# Side-chain changes in a minibinder against a TetR-family regulator

The target was a TetR-family transcriptional regulator from Actinomycetota, possibly a single domain of it: MATKQPVHRQQGAATRTKLLQAGKQVLAERGYHAARVDDVVSVAQVSHGSFYLYFPNKEALILELARECAQELGAMTEALGEISADASGREALRAWLTEFLALYRSYGVVVRAWVENQFNNAELTQLGLDSFASIAEALMERMSRSHPEDGPLRVVALVSMMERFTSLIVNQDLGPDDLVLDTAATVIHRGFFAGVPA

The starting design was an 83-residue minibinder: MSDDDEDDDEDDEEYEKFMKKDDDDLPEAFEDFEKMAEKLLKKLRKYYKKRKKDPDDEDAKRKFRKYLIKLIFLFIRFLRKFF

Backbone model:
């Protein structure tokens, strides 16, 4: 580290983390427009003064959450490997979906805000568009190897199903994670990668 | 401004209005969803073809990505209403 912060940085990181976690909860409960700094500090159990040490307003807090989500989506895009039509492709897909579920447990509320067009901020909106465009194009490229005649509509269906399936897992008790992930991987692999009869 | 840019601007405004709508009117929401989905799909197909014809067309690439994601978000929002 070229410049080292004093001991306050360690305490600051813990408080900053509390504020980010509280921001996720407030965004989930109230949505972007109804969310207030008062709500965030109440959930985090910190003072208003403590909030303003780290963020000038709610928009800055939410932008940081969106940047973290976009960074995780970017990592998912880079981690996407080959998804062959056979059983090894199914297992690769299952492993990748497991990571997407973990991302959705951490940032699903940000994804919901993007999907519901909750943000009235161009930077926040563009982060979502760019992040999802990158994942969709990576998935479309793998689908095109197995199904070269398919157009982009297939990836619209895939990404929609992937998001909805993981959202339902996170927000509903559908059973043990392994069973639900096995089901999702089987359905998605058969539907989009293993091939469809002519 | 080209004819394509004017159509895109009009459809972008219509999309923004649609995504701001209240979800209370489910029968009208389904009809409005179908109309919006058809418009976005037409745009997506248009720029997919342009991108394939000229892979170096950066405007077509950018617009393809835009309409791909708008259509994905439209589908996810529709599915959330009913599932």
């Amino acid at each position: 580290m070229a410049t080292k912060q004093p001991v306050h940085r360690q305490q600051g990181a813990a408080t900053r983390t509390k504020l980010l976690q509280a921001g996720k909860q407030v965004l989930a409960e109230r949505g972007y427009h109804a969310a207030r700094v008062d709500d965030v500090v109440s959930v985090a159990q910190v003072s208003h003064g403590s909030f303003y040490l780290y963020f000038p307003n709610k928009e800055a807090l939410i932008l940081e959450l969106a940047r973290e989500c976009a960074q995780e989506l970017g990592a998912m895009t880079e981690a996407l490997g080959e998804i062959s039509a056979d059983a090894s492709g199914r297992e690769a897909l299952r492993a990748w979906l497991t990571e997407f579920l973990a991302l959705y447990r951490s940032y699903g509320v940000v994804v919901r805000a993007w999907v519901e067009n909750q943000f009235n901020n161009a930077e926040l909106t563009q982060l979502g568009l760019d992040s999802f465009a990158s994942i969709a194009e990576a998935l479309m490229e793998r689908m095109s190897r197995s199904h070269p005649e398919d157009g982009p509509l297939r990836v619209v269906a895939l990404v929609s199903m992937m998001e909805r399936f993981t959202s339902l897992i996170v927000n509903q008790d559908l059973g043990p994670d392994d069973l639900v992930l096995d089901t999702a991987a089987t359905v998605i692999h058969r539907g989009f990668f293993a091939g469809v009869p002519a | 401004m080209s004819d394509d840019d004017e159509d895109d601007d009009e459809d972008d405004e219509e999309y923004e209005k649609f995504m701001k709508k209240d979800d209370d009117d489910l029968p009208e929401a389904f009809e409005d969803f179908e109309k919006m989905a058809e418009k976005l799909l037409k745009k997506l197909r248009k720029y997919y073809k342009k991108r394939k014809k000229d892979p170096d067309d950066e405007d077509a690439k950018r617009k393809f990505r835009k309409y791909l994601i708008k259509l994905i978000f439209l589908f996810i929002r529709f599915l959330r209403k009913f599932f």

The site was largely helical. It comprised a nonpolar surface formed by the target's Trp114, Val115, Leu129, Phe132, Ala133, Met140, Pro152, Val155, Val156 and Val159, together with polar and charged residues including Arg112, Glu116, Asn117, Glu137 and Arg164. The binder laid its third helix along this surface, with further contacts from the first and second. No experimental measurements were used, and all structures and binding effects are computational predictions.

Each mutant was made from, and compared with, the best design at that point, termed the parent. All changes were to binder residues.

(1) All told, the Leu44Phe/Phe73Leu mutant was predicted to bind more weakly. In the parent, Leu44 in the second helix rested on the target's Pro152, and Phe73 in the third lay against the target's Trp114, Val115 and Phe132. The mutant could not be placed reliably, so its contacts were unknown. Added bulk at 44 or lost aromatic surface at 73 could each have spoiled the fit.

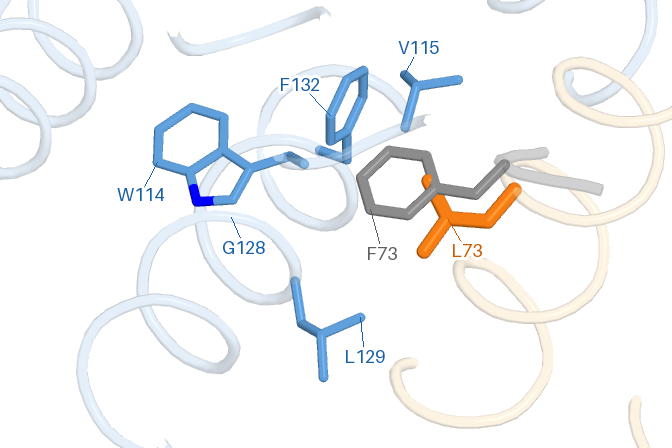
Phe73Leu near the target's Trp114, Val115 and Phe132, with the old side chain in gray, the new in orange and target residues in blue. In every panel, a dashed line is a polar contact in that particular model; the text goes by what most predictions agree on, which may be fewer bonds.

(2) Relative to the parent, Asp32Glu/Lys46Leu/Arg51Lys was predicted to be neutral for binding. All three positions lay in the second helix, and 32 and 46 had no lasting contact with the target in either form. Arg51 had formed a salt bridge with the target's Glu137, which the shorter lysine did not retain, while the binder's Arg65 gained a hydrogen bond to the backbone of the target's Asp130. The bridge was either dispensable or compensated for.

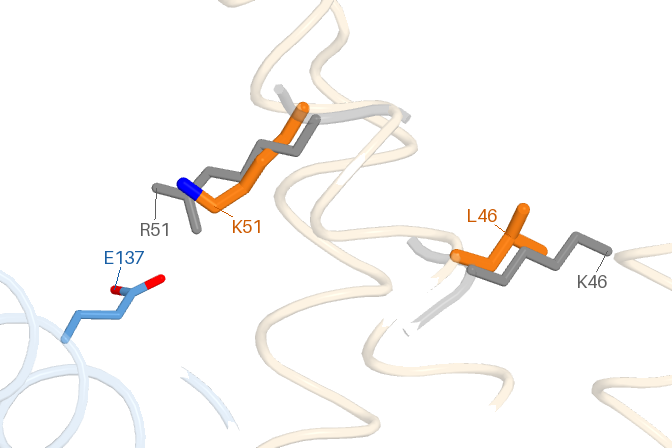
Arg51Lys and Lys46Leu, shown with the target's Glu137.

(3) For Lys20Tyr/Phe64Ile/Ile76Trp, the prediction was reduced binding. Lys20 in the first helix had only grazed the target's Asn117. In the third helix, Phe64 had covered the target's Met140 and Pro152, and Ile76 had fitted against Val115, Ser160 and Glu163. No dependable arrangement of the complex emerged. Tryptophan may have been too large for position 76, although losing the ring at 64 was also a plausible cause.

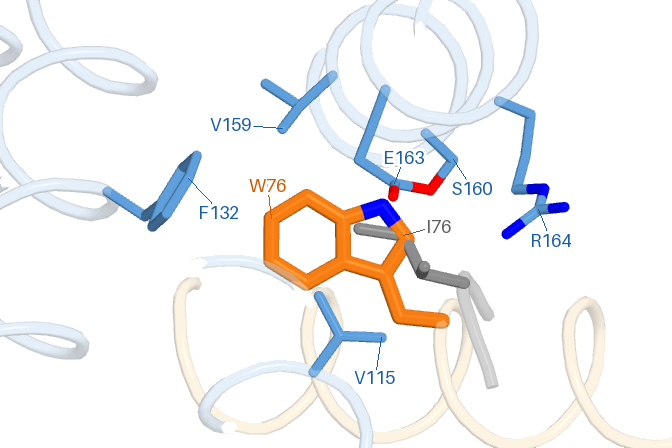
Ile76Trp among the target's Val115, Ser160, Glu163 and Arg164.

(4) The Leu44Phe/Leu68Ile/Phe73Tyr mutant was expected, on balance, to bind less well. The original residues had met the target at Pro152, at Val155 and at the Trp114/Val115/Phe132 patch, respectively, and the mutant's position on the target was uncertain. Tyrosine added a hydroxyl that might have lacked a partner, but Leu44Phe, shared with the first mutant, was also suspect.

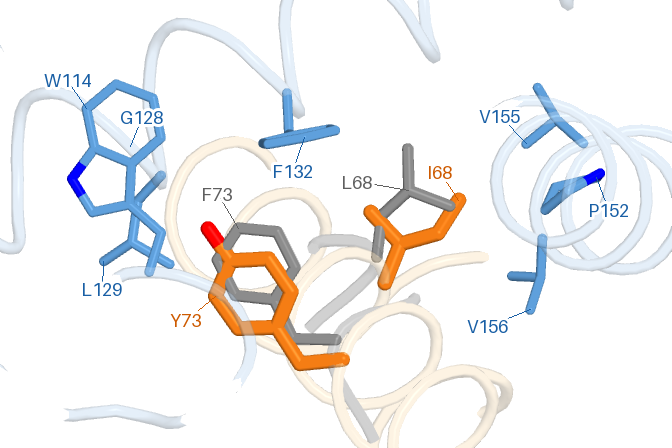
Phe73Tyr and Leu68Ile, with the target's Trp114, Phe132, Pro152 and Val155.

(5) Tyr48Phe/Phe73Lys was computed to have little effect on binding. Tyr48 in the second helix had touched the target's Gly151 and Pro152, and phenylalanine kept Pro152. Lys73 gave up the target's Phe132 but still lay along Trp114 and Val115, and formed hydrogen bonds to Asn117 and the Trp114 backbone. Its hydrocarbon stem and polar tip may together have stood in for the ring. Elsewhere, the binder's Leu41 and Ile69 reached the target's Leu153 and Trp114, and its Arg45 paired with the target's Asp150, which could also have offset a loss.

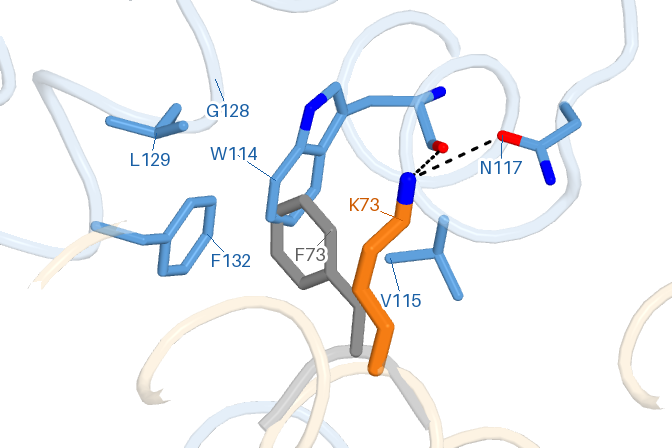
Phe73Lys beside the target's Trp114, Val115, Asn117 and Phe132.

(6) Modelling of Glu10Lys/Leu79Phe indicated essentially unchanged binding. Position 10 in the first helix did not engage the target with either charge. Leu79, late in the third helix, had leaned on the target's Arg164, whereas phenylalanine found no consistent partner, suggesting that this contact contributed little.

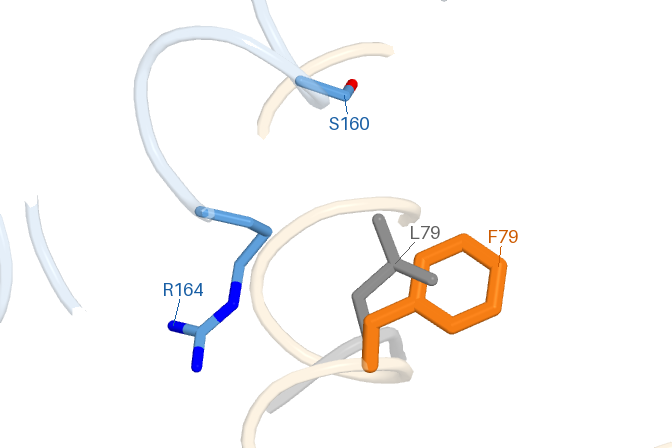
Leu79Phe near the target's Ser160 and Arg164.

(7) Overall, the Leu41Arg/Leu44Phe/Arg65Lys mutant had a lower predicted affinity. Leu41 in the second helix had just brushed the target's Leu153, near the contact of Leu44 with Pro152. Arg65 in the third had lain across the target's Ala133 and Glu137, forming a salt bridge with the latter. The mutant gave no trustworthy model of the complex. Lysine preserved the charge but not arginine's reach or broad hydrogen-bonding group, although its effect could not be separated from the other changes.

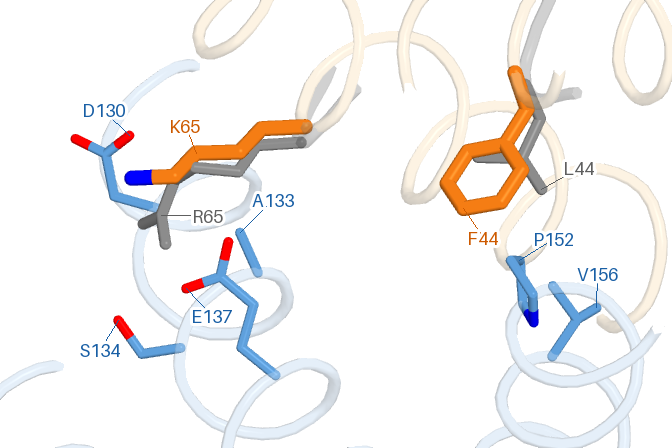
Arg65Lys and Leu44Phe, with the target's Ala133, Glu137 and Pro152.

(8) Against the parent, Arg77Lys/Arg80Lys appeared neutral in the predictions. Near the end of the third helix, Arg77 had made marginal contact with the target's Val115 and Glu116, which lysine lost. Arg80 had formed a salt bridge with the target's Glu116 while pressing against the like-charged Arg112 and Arg164. Lys80 kept the bridge and the packing on Arg164 without the close approach to Arg112, so either basic residue seemed able to serve.

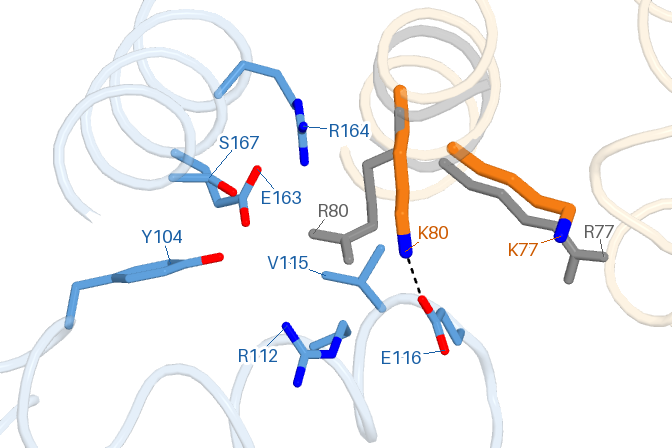
Arg80Lys and Arg77Lys near the target's Arg112, Val115, Glu116 and Arg164.

(9) For Lys61Arg/Arg80Lys, the prediction was enhanced binding, and this mutant became the parent. Lys61, early in the third helix, had made no regular contact, whereas arginine just reached the target's Glu137. Lys80 kept the bridge to the target's Glu116 and the contact with Arg164, and stayed near Arg112 without packing against it. The binder's Arg45 gained a salt bridge to the target's Asp150, though its Asp23 came close to the like-charged Glu116. Better charge pairing may have explained the gain, but neither change was tested alone.

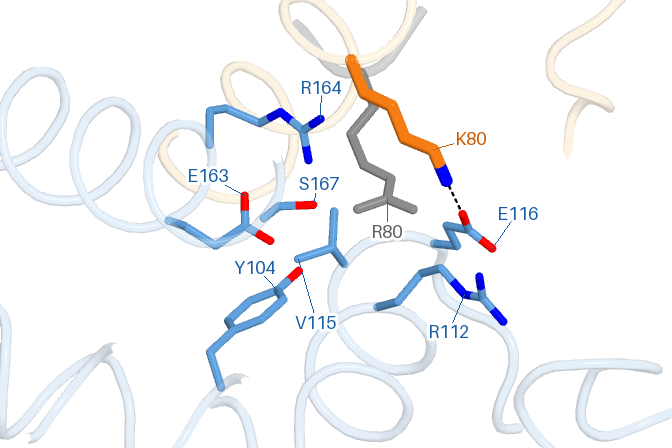
Arg80Lys among the target's Arg112, Glu116 and Arg164.

(10) Taken as a whole, the Glu16Gln/Leu44Phe/Phe75Tyr mutant was predicted to bind more weakly. Glu16 in the first helix had hydrogen-bonded to the target's Asn117, which glutamine scarcely touched. Phe75 in the third had packed against the target's Val156, whereas tyrosine only skimmed Val156 and Ser160. Phe44 added the target's Leu153 to its Pro152 contact, but the binder's Arg45 and Leu68 lost Asp150 and Ala136, respectively. Extra contact at 44 apparently did not make up for the loosening elsewhere.

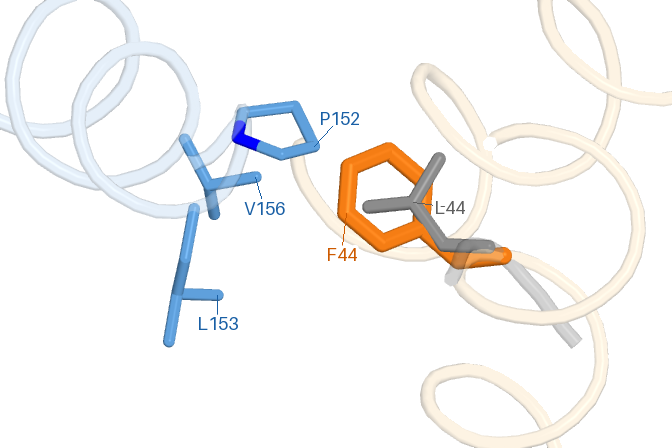
Leu44Phe beside the target's Pro152, Leu153 and Val156.

(11) Tyr48Phe/Phe64Leu/Phe73Leu was predicted to be strongly detrimental relative to the parent. Tyr48 and Phe64 had both rested on the target's Pro152, with Phe64 also covering Met140, and Phe73 had occupied the Trp114 patch. No credible placement of the mutant was found. Since Tyr48Phe had been tolerated in the fifth mutant, the replacement of rings by smaller leucines at 64 and 73 seemed the likelier cause.

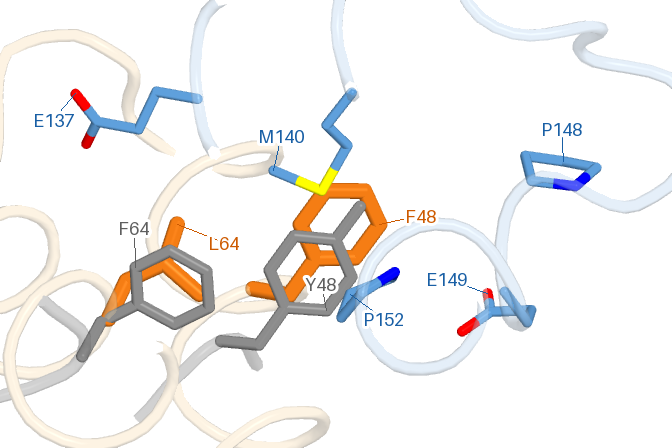
Tyr48Phe and Phe64Leu near the target's Met140, Glu149 and Pro152.

(12) The calculations for Ile69Phe/Ile76Arg/Leu79Tyr pointed to greatly reduced binding. Along the third helix, Ile69 had sat against the target's Leu129, Phe132 and Ala133, Ile76 against Val115, Ser160, Glu163 and Arg164, and Leu79 against Arg164. The mutant's contacts could not be established. Every change added bulk, so crowding was a reasonable inference, and Arg76 might also have been repelled by the target's Arg164.

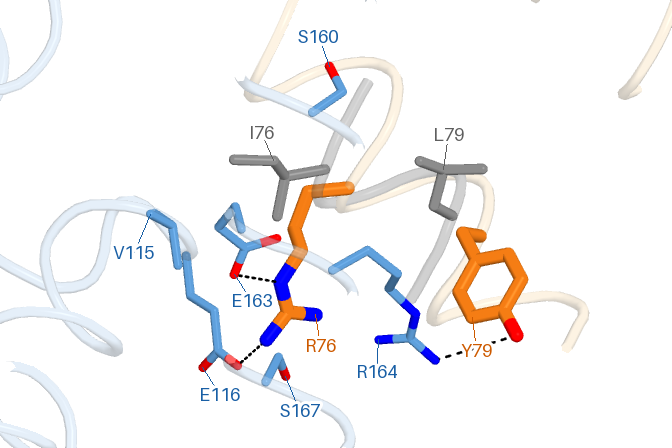
Ile76Arg and Leu79Tyr, with the target's Val115, Ser160, Glu163 and Arg164.

(13) All told, the Ile69Val mutant was predicted to bind far more strongly, and it replaced the parent. Valine, one methylene group smaller, kept the contacts with the target's Leu129, Phe132 and Ala133, while the bridge from the binder's Arg45 to the target's Asp150 disappeared. The contacts alone did not explain the gain. A smaller branched side chain may have let the third helix settle more comfortably, consistent with the poor result of the Phe69 mutant.

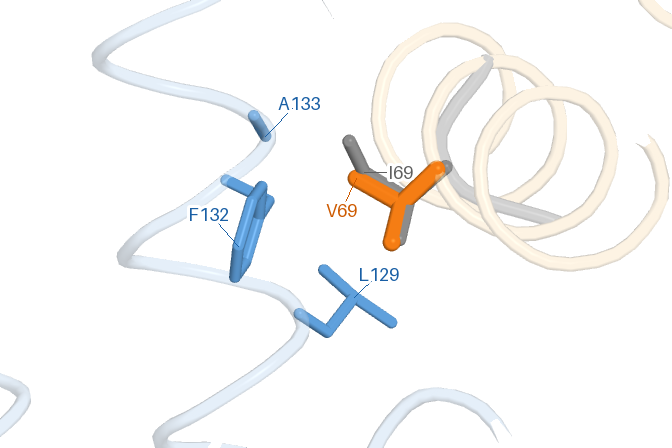
Ile69Val against the target's Leu129, Phe132 and Ala133.

(14) Compared with the parent, Leu41Lys/Phe75Val was expected to be neutral for binding. Lys41 packed against the target's Leu153, which leucine had hardly reached, and position 75 exchanged the target's Val156 for Ser160. The binder's Asp23 and Arg77 both lost their proximity to the target's Glu116, removing a possible repulsion along with a packing contact. These shifts may have cancelled, and a ring at 75 did not appear essential.

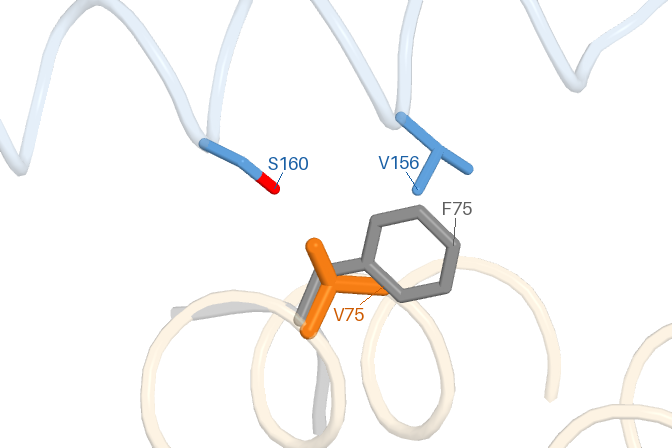
Phe75Val near the target's Val156 and Ser160.

(15) For Asp56Asn, the prediction was no appreciable effect on binding. This residue lay in the loop between the second and third helices and had no persistent target contact before or after, so removing its charge presumably mattered little.

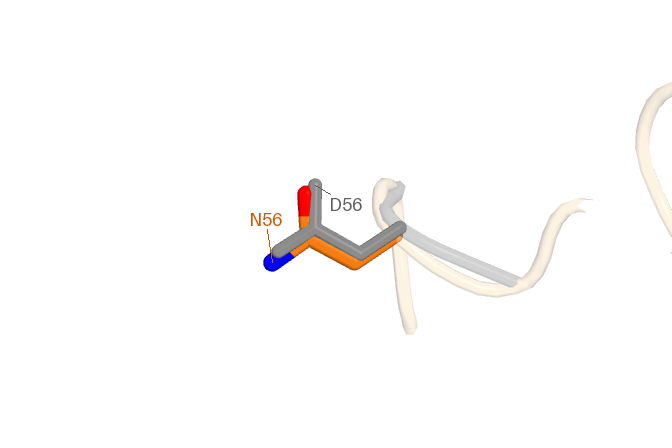
Asp56Asn, with no target residue near enough to be drawn.

(16) On balance, the Asp54Asn/Leu68Ile/Lys70Phe mutant was predicted to bind more strongly, and it was carried forward. Neither loop position 54 nor third-helix position 70 engaged the target in either form. Leu68 had contacted the target's Ala136 in this parent, whereas isoleucine packed against Pro152 and Val155. The binder's Glu16 also gained a backbone hydrogen bond to the target's Asn117, and its Arg77 reached Val115. Better nonpolar packing at 68 was a plausible explanation, but the change was not isolated and had also occurred, with different partners, in the less favorable fourth mutant.

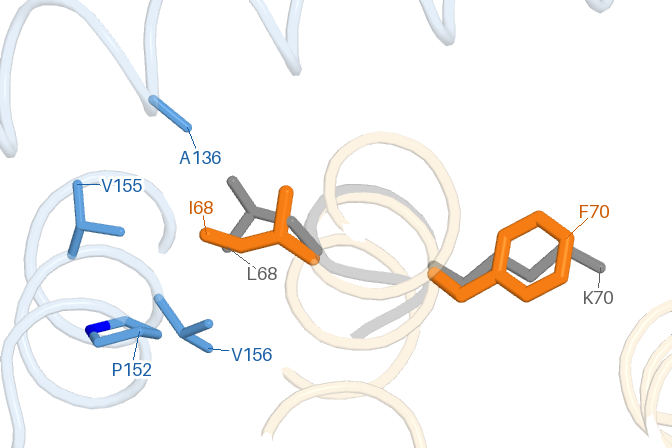
Leu68Ile and Lys70Phe, with the target's Ala136, Pro152, Val155 and Val156.

(17) Relative to the parent, Phe73Ala was predicted to be detrimental to binding. Alanine kept the target's Val115 but lost Trp114 and Phe132. The binder's Ile68 also lost Pro152, Arg77 lost Val115, and Glu16 lost its backbone hydrogen bond to Asn117, although Met19 gained contact with that asparagine. A methyl group was probably too small to cover the patch, and the phenylalanine seemed to help seat other parts of the interface.

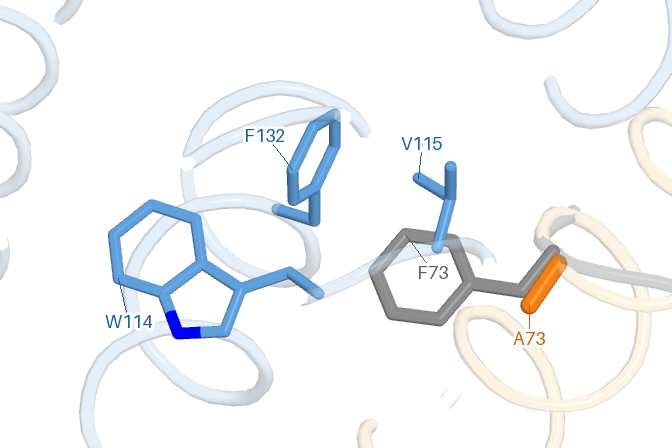
Phe73Ala beside the target's Trp114, Val115 and Phe132.

The best design was the sixteenth mutant, which differed from the start by Asp54Asn/Lys61Arg/Leu68Ile/Ile69Val/Lys70Phe/Arg80Lys. It was predicted to bind far better than the starting design, and its interface was modelled with confidence.

Its sequence was: MSDDDEDDDEDDEEYEKFMKKDDDDLPEAFEDFEKMAEKLLKKLRKYYKKRKKNPDDEDARRKFRKYIVFLIFLFIRFLKKFF

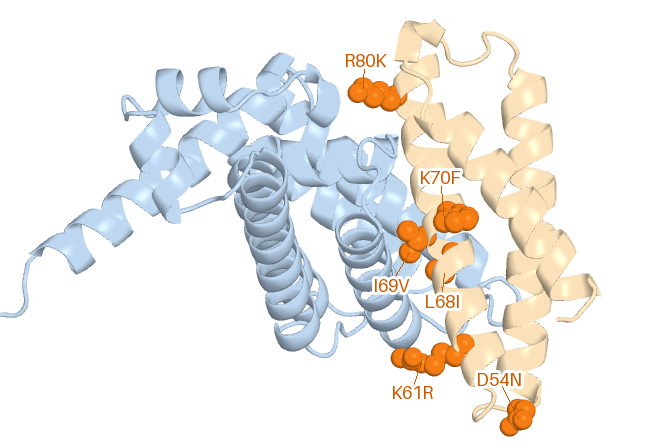
The whole final complex, with the target in pale blue, the binder in pale orange and the side chains that differ from the start as orange spheres.

For this target, the predictions favored a closely fitted nonpolar face on the binder's third helix. The clearest preferences, each from a single change, were for valine over isoleucine at 69, against the target's Leu129, Phe132 and Ala133, and for phenylalanine over alanine at 73, against Trp114, Val115 and Phe132. Lysine at 73 was tolerated in one combination, with polar bonds supplementing its packing. The binder's Phe64 on Met140 and Pro152, Ile68 on Pro152 and Val155, and Ile76 on Val115, Ser160 and Glu163 extended this face, supported by Leu44 and Tyr48 on Pro152. Leu71 and Ile72 covered the target's Val156 but were never varied.

Around this face, the favored design placed the binder's Arg51 and Arg65 against the target's Glu137, Lys52 against Glu149, Lys80 against Glu116 and Glu16 against Asn117, although the Arg51 bridge appeared expendable. Binder positions 75 and 79 allowed some variation. The predictions argued against alanine at 73 and, less firmly because other changes accompanied them, against phenylalanine at 44 or 69, smaller aliphatic residues at 64, leucine or tyrosine at 73, and tryptophan or arginine at 76.